Biochemist: This site on the antibiotic biosynthesis monooxygenase from Novosphingobium mixes greasy side chains with charged ones, across helices and strands. A binder has to cover the first kind without stranding the second.

The target is: MLLVIGHLRFPAGARAGVLAALAEITRETRAEPGCLFYDFAEDVLEPDCFRVSEGWRDAEALRGHWASAHMDRFRAAREALGMSERVVTLYETAGPTEI

The starting nanobody, numbered sequentially, is: QVQLQESGGGLVQAGGSLRLSCAASEHTDSIYFMGWFRQAPGKEREFVAAIGWKKDKTYYADSVKGRFTISRDNAKRTQYLQMSSLKPEDTAVYYCAALAKGESGSYYDILDYWGQGTQVTVSS

In silico complex, binder last:
């Protein structure tokens, strides 16, 4: 299982467009067969920061997402909305453990 | 940082063949996949082919299966797209792309690298 955790930043004036683009990529990505979860949330202290958490079954699933038409449309949308920062970290994991 | 440089584009007659190359600069990043996307005039960019870096697992769009073959030469940090039985519909700008895991300072990034593109034109 692969985890992808991070954040994106956008100009304050782009907020409405950002929320629309994030909703679109979230809906499309959650429909991918290898997507375990795919979540965006606004940071409660940093209004220009949108946190992302993704779970992928394996590297082949992540490749499918990387190659998808909806991800490519999202790449274009991020650029048009003036994304100023993208920091995402990949973790290779054995999967969830109940505690 | 990875820099990607495409080469091998050009003009070819329908039914012909062409080989594209994409060289990756020397870097510390761990590449997961390399591949090709293409964009025809007035159309959205679309996936063409990809190859896994650790294993020779290959992936193709349905429109190119059986005609295109992706390969790599790890020693040269280069991937190749052999295009055969070319059709006018294959006319596009072809972009090399890579999905990598980079190290920057005290953290790891998922890095999405793109070349500048190379024109392929298939005449009827």
């Amino acid at each position: 299982m692969l985890l992808v955790i991070g954040h994106l930043r956008f100009p304050a004036g782009a907020r409405a467009g950002v929320l629309a683009a994030l909703a679109e990529i979230t809906r499309e990505t959650r429909a991918e067969p290898g997507c375990l979860f795919y979540d965006f949330a606004e940071d409660v202290l940093e209004p220009d920061c949108f946190r992302v958490s993704e779970g992928w079954r394996d590297a082949e699933a992540l490749r499918g997402h990387w190659a998808s038409a909806h991800m490519d449309r999202f790449r274009a949308a991020r650029e048009a909305l003036g994304m100023s920062e993208r920091v995402v970290t990949l973790y290779e994991t054995a999967g969830p453990t109940e505690i | 940082q990875v820099q990607l440089q495409e080469s091998g584009g050009g003009l070819v007659q329908a039914g012909g063949s062409l080989r594209l190359s994409c060289a990756a600069s020397e870097h510390t990043d761990s590449i997961y996949f390399m591949g090709w996307f293409r964009q025809a005039p007035g159309k959205e960019r679309e996936f063409v082919a990809a190859i896994g870096w650790k294993k020779d697992k290959t992936y193709y769009a349905d429109s190119v299966k059986g005609r295109f073959t992706i390969s790599r030469d790890n020693a040269k940090r280069t991937q190749y797209l052999q295009m055969s039985s070319l059709k006018p519909e294959d006319t596009a700008v072809y972009y090399c792309a890579a999905l990598a895991k980079g190290e920057s300072g005290s953290y790891y990034d998922i890095l999405d690298y793109w070349g500048q593109g190379t024109q392929v034109t298939v005449s009827s």

Structural biologist: All the structures here are computed, so each binding effect is a prediction, not a measurement. Initially, binder Phe33, Phe37, Ala97 and Leu99 surround the target's helical Trp66. Binder Ile110, in CDR3, lies against the strands, while binder Glu44, Arg45 and Asp112 pair with target Arg73, Asp72 and Arg75, respectively. Each edit is made to the parent sequence, the best design so far.

Biochemist: What do Phe33Met, Ala97Glu and Tyr107Lys do together?

Structural biologist: Predicted binding is much weaker, and the complex cannot be modelled reliably. In the parent, Phe33 covers target Ala59, Arg63 and Trp66, Ala97 meets Trp66, and Tyr107 meets target Val87. Losing a ring or burying a carboxylate could be costly, but the edits cannot be separated.

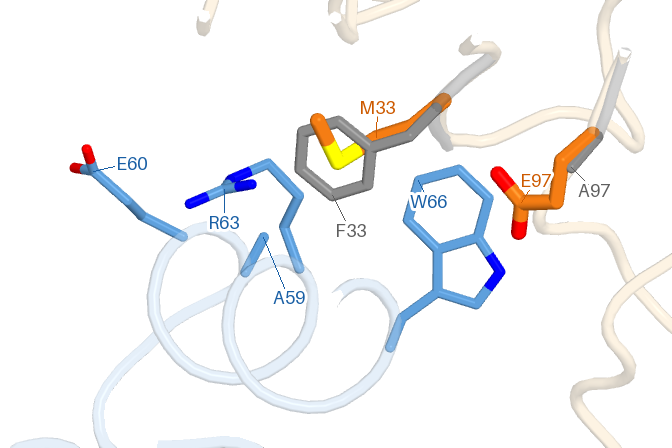
Phe33Met and Ala97Glu overlaid on the parent's pose near target Ala59, Arg63 and Trp66, with old side chains gray, new ones orange and target residues blue. Here and below, any dashes link polar atoms that lie close in one sampled model; some don't hold up in repeat predictions, and the text doesn't count them.

Biochemist: And Asp109Asn, in CDR3?

Structural biologist: Predicted affinity rises. The aspartate only grazes target Val88, whereas asparagine rests against target Val87 and hydrogen-bonds to the Val88 backbone. A neutral amide probably sits more easily beside this strand than a charge. This becomes the parent sequence.

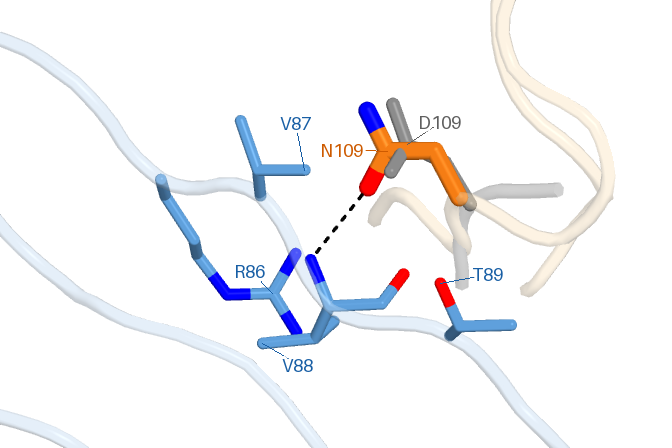
Asp109Asn beside target Val87, Val88 and Thr89.

Biochemist: What about Phe33Gln, Asn109Ser and Ile110Trp?

Structural biologist: The design is far inferior by the score, with no dependable binding geometry. The parent's Ile110 nestles among target Val4, Val88 and Leu90, where tryptophan may not fit. But the Phe33 ring and Asn109 amide go too, so the cause is uncertain.

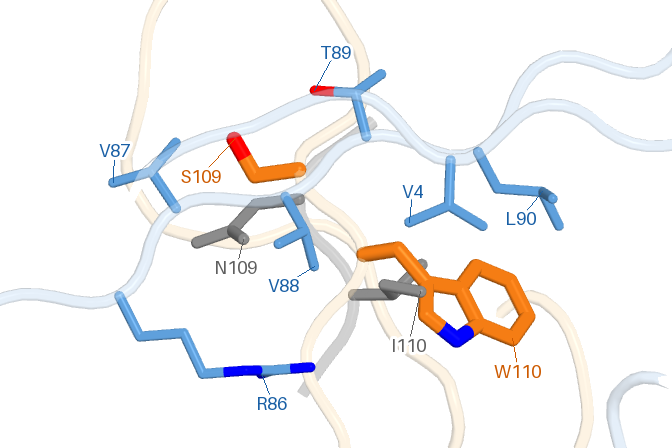
Ile110Trp and Asn109Ser near target Val4, Val88 and Leu90.

Biochemist: Suppose we take Phe33Trp with Leu99Ile?

Structural biologist: Predicted binding is greatly reduced. Trp33 reaches the same target residues as phenylalanine, while Ile99 keeps target Trp66 but loses target Leu62. The larger ring or the earlier branching may disturb the fit, though the contacts hardly explain so large a drop.

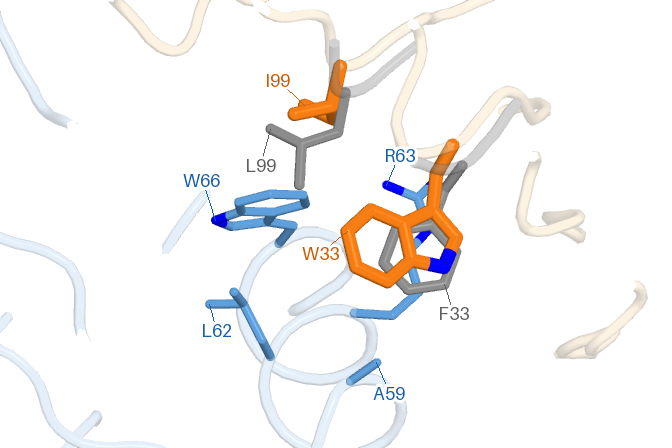
Phe33Trp and Leu99Ile with target Ala59, Leu62, Arg63 and Trp66.

Biochemist: How does Phe33Asp fare alone?

Structural biologist: Predicted affinity falls sharply, and no trustworthy pose emerges. Although target Arg63 offers a nearby positive charge, a short carboxylate presumably cannot replace the ring's cover over target Ala59 and Trp66. Phe33 stays.

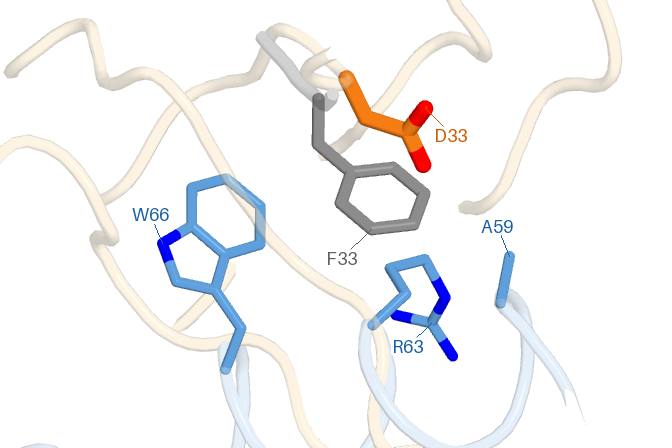
Phe33Asp overlaid on the parent's pose near target Ala59, Arg63 and Trp66.

Biochemist: What happens with Gly35Ser, Ala98Val and Leu111Lys?

Structural biologist: They make predicted binding far weaker. Ser35 presses on target Trp66, which glycine only brushes, and binder Phe37 loses its contact with that ring. Positions 98 and 111 remain marginal, near target Trp66 and Arg86 respectively. Crowding around the indole is plausible, as is repulsion between the lysine and Arg86.

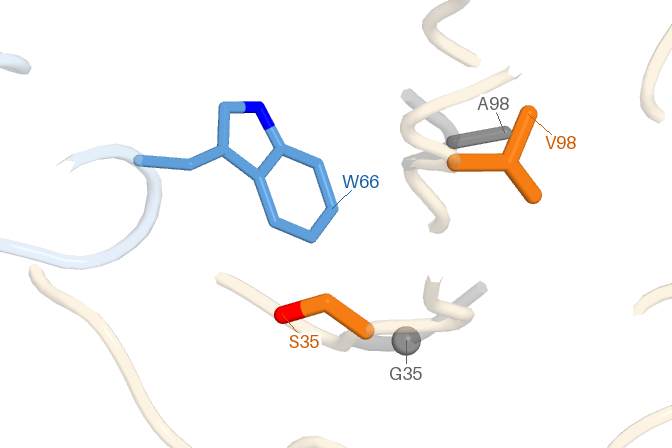
Gly35Ser and Ala98Val beside target Trp66.

Biochemist: And Ala97Val with Leu99Trp?

Structural biologist: Predicted binding is heavily reduced, leaving the nanobody's placement uncertain. Both original residues touch target Trp66, and Leu99 also meets target Leu62. Enlarging both may overfill the space that receives the indole.

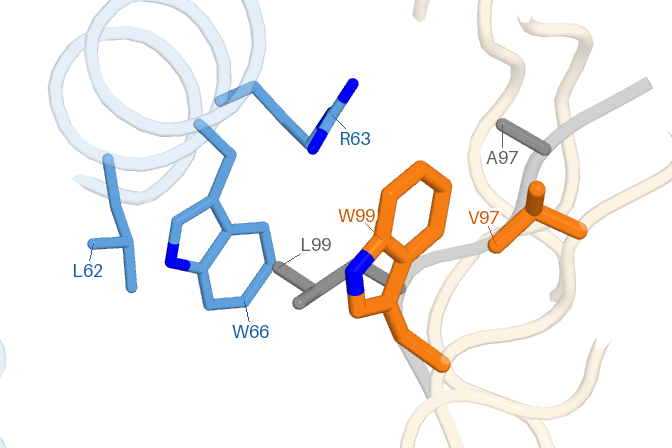
Leu99Trp and Ala97Val near target Leu62, Arg63 and Trp66.

Biochemist: What comes of Asn109Leu and Asp112Trp?

Structural biologist: This design is much inferior by the score and yields no credible complex. The parent's Asp112 hydrogen-bonds to target Trp66 and pairs with target Arg75, while Asn109 bonds to the strand. The hydrophobic replacements remove both the charge and the amide, and either loss could matter.

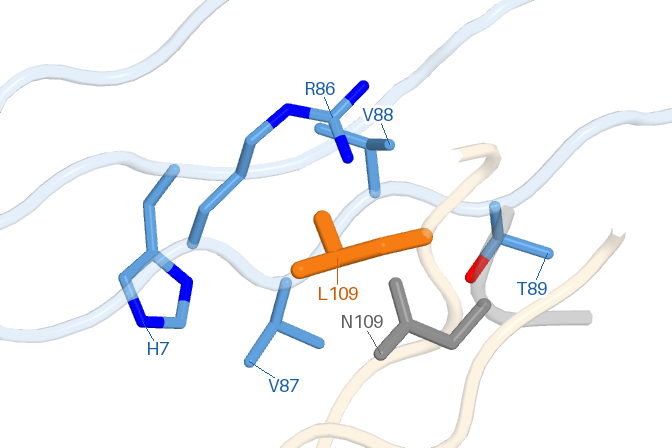
Asn109Leu overlaid on the parent's pose near target Val87, Val88 and Thr89.

Biochemist: How about Tyr32Trp, Lys57Asn and Asn109Met?

Structural biologist: Predicted binding is essentially unchanged, so the parent stays. In CDR1, Trp32 extends tyrosine's contact with target Leu90 to target Leu2, Ala59 and Leu62. Position 57 loses a faint contact with target Glu60, which binder Tyr59 now hydrogen-bonds, and Met109 gives up the bond to target Val88. Gains and losses may cancel, but Asn109 appears replaceable in this combination.

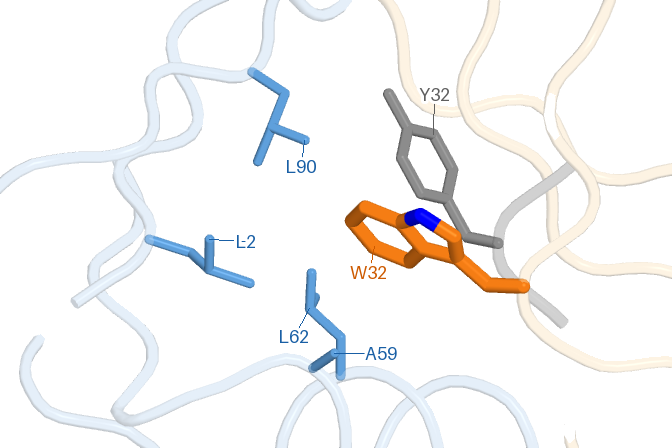
Tyr32Trp among target Leu2, Ala59, Leu62 and Leu90.

Biochemist: What do Tyr107Gly and Ile110Leu give?

Structural biologist: Predicted binding is stronger, and both edits carry forward. Position 107 has no lasting target contact before or after. Leu110 keeps its backbone hydrogen bonds to target Arg86 and Val88 and still meets target Val4 and Leu90, though it no longer leans on Val88. A better aliphatic fit or a freer loop might help; the contacts do not settle it.

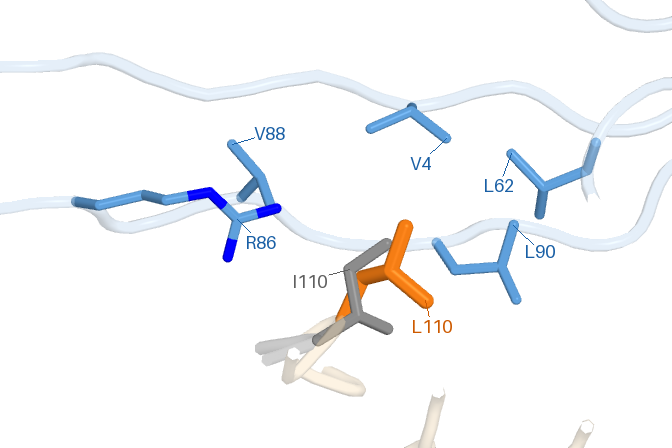
Ile110Leu with target Val4, Arg86, Val88 and Leu90.

Biochemist: And Gly52Lys, Ser106Gly and Asp112Glu?

Structural biologist: Predicted binding is improved, making this the parent sequence. Glu112 trades aspartate's hydrogen bond to target Trp66 for packing, and forms salt bridges with target Arg78 as well as Arg75. Lys52 and Gly106 come into light contact with target Ala59 and Tyr91, respectively, and binder Leu110 gains target Leu62. Glutamate's longer reach is an attractive explanation, but it is not isolated here.

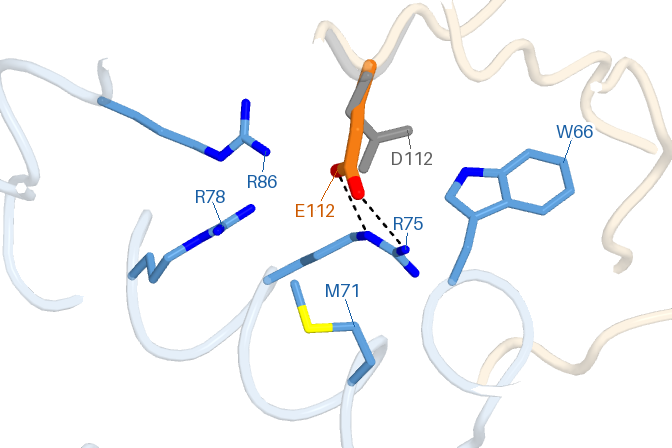
Asp112Glu near target Trp66, Arg75 and Arg78.

Biochemist: What does Tyr108Ser do?

Structural biologist: It leaves predicted affinity about level and is not kept. Either residue bonds backbone to backbone with target Leu90, which probably explains why the ring is dispensable. Binder Lys101 also loses its contact with Leu90 and its salt bridge to target Glu92, without evident net cost.

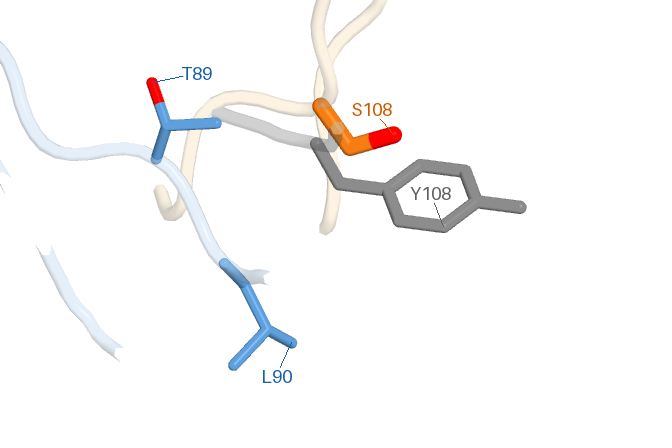
Tyr108Ser beside target Thr89 and Leu90.

Biochemist: How does the pair Ala50Ser and Glu112Arg behave?

Structural biologist: Predicted affinity falls steeply. Ser50, in CDR2, gains a hydrogen bond to target Arg63, but Arg112 loses both salt bridges and brings positive charge near target Arg75. The salt bridges from binder Glu44 and Arg45 also vanish. Charge reversal is the likelier culprit.

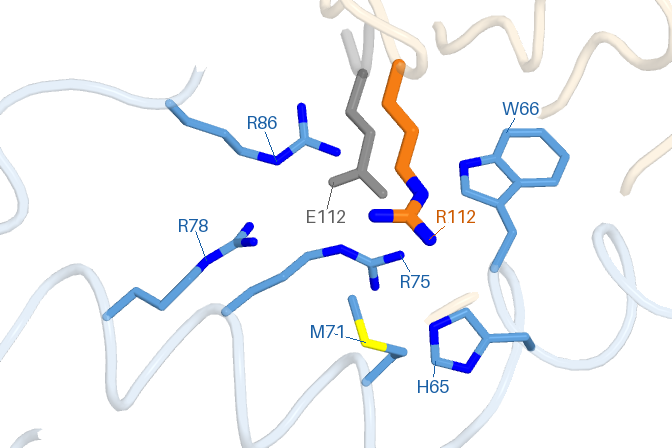
Glu112Arg near target Trp66, Arg75 and Arg78.

Biochemist: And Glu112Gln by itself?

Structural biologist: Predicted binding is much weaker. Glutamine still lies against target Trp66 and hydrogen-bonds to target Arg75, but forms neither salt bridge. Since it is nearly glutamate's size, the negative charge appears to be what matters.

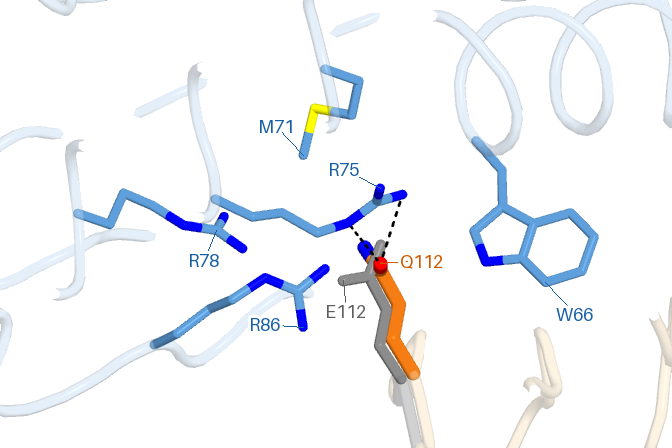
Glu112Gln near target Trp66, Arg75 and Arg78.

Biochemist: What about Lys101Leu, in CDR3?

Structural biologist: The design is superior by the score and becomes the parent sequence. Lysine lies against target Leu90 and pairs with target Glu92, whereas leucine only skims Leu90. Elsewhere, binder Asn109 gains a hydrogen bond to target Thr89, and binder Leu99 loses target Leu62. These contacts do not clearly explain the gain; an exposed salt bridge may simply be worth little.

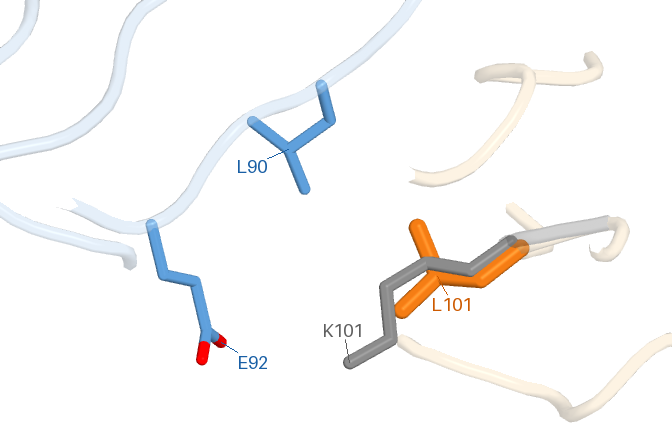
Lys101Leu beside target Leu90 and Glu92.

Biochemist: What follows from Lys52Asn and Gly107Ser?

Structural biologist: Predicted binding holds about steady, and neither edit is kept. Asn52 loses lysine's faint contacts with target Ala59 and Glu60, while binder Lys57 forms a salt bridge to Glu60. Ser107, like glycine, only grazes target Thr89 and Tyr91. Both positions seem peripheral.

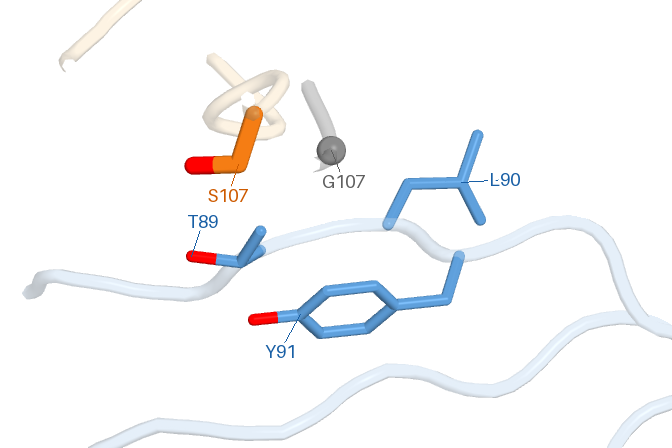
Gly107Ser near target Thr89, Leu90 and Tyr91.

Biochemist: And Phe33Trp with Ala97Val?

Structural biologist: Predicted binding is sharply reduced. Both residues keep their partners, including target Trp66, but binder Leu110 loses target Leu62 and binder Glu112 loses its bridge to target Arg78. Extra bulk may shift the nanobody, despite some new contacts. Each edit also appears in another poor design, though neither is tested alone.

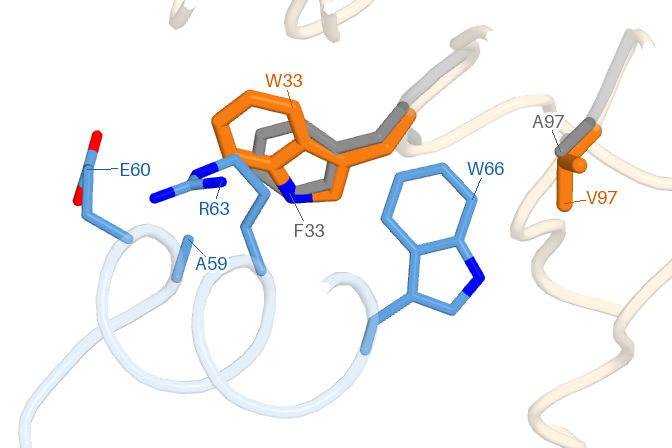
Phe33Trp and Ala97Val with target Ala59, Arg63 and Trp66.

Biochemist: Which design is best overall?

Structural biologist: The one carrying Gly52Lys, Lys101Leu, Ser106Gly, Tyr107Gly, Asp109Asn, Ile110Leu and Asp112Glu. Its predicted binding is far stronger than that of the starting nanobody, and its interface is modelled with confidence.

Its sequence is: QVQLQESGGGLVQAGGSLRLSCAASEHTDSIYFMGWFRQAPGKEREFVAAIKWKKDKTYYADSVKGRFTISRDNAKRTQYLQMSSLKPEDTAVYYCAALALGESGGGYNLLEYWGQGTQVTVSS

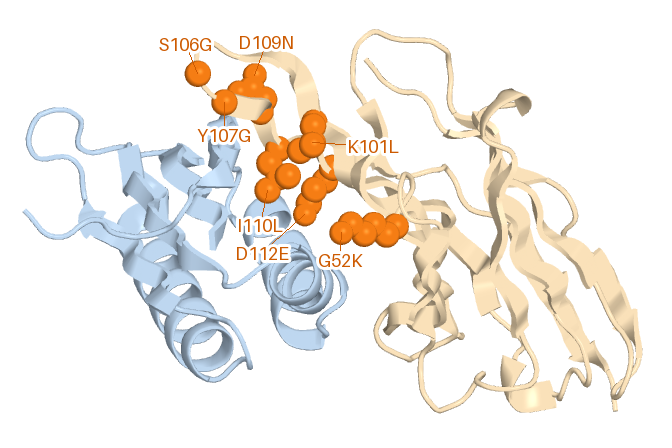
The final complex, with the target pale blue, the binder pale orange and side chains that differ from the start as orange spheres.

Biochemist: So what does this target want from a binder?

Structural biologist: The predictions favor a close-fitting hydrophobic cradle for target Trp66: binder Phe33 and Phe37, a small Ala97, and Leu99, with glycine at 35. Every design that adds bulk or polarity there fares much worse, although most combine several edits.

Along the target's strands, they favor backbone hydrogen bonds from binder positions 108 and 110, an aliphatic residue such as leucine at 110, and neutral asparagine over aspartate at 109. Leucine is preferred to lysine at 101, while the side chains at 52, 107 and 108 seem adaptable.

Binder position 112 calls for a carboxylate, with glutamate reaching both target Arg75 and Arg78, and the framework salt bridges from binder Glu44 and Arg45 persist in the best design. Above all, the predictions argue against losing the negative charge at 112, replacing Phe33, or crowding the target's tryptophan.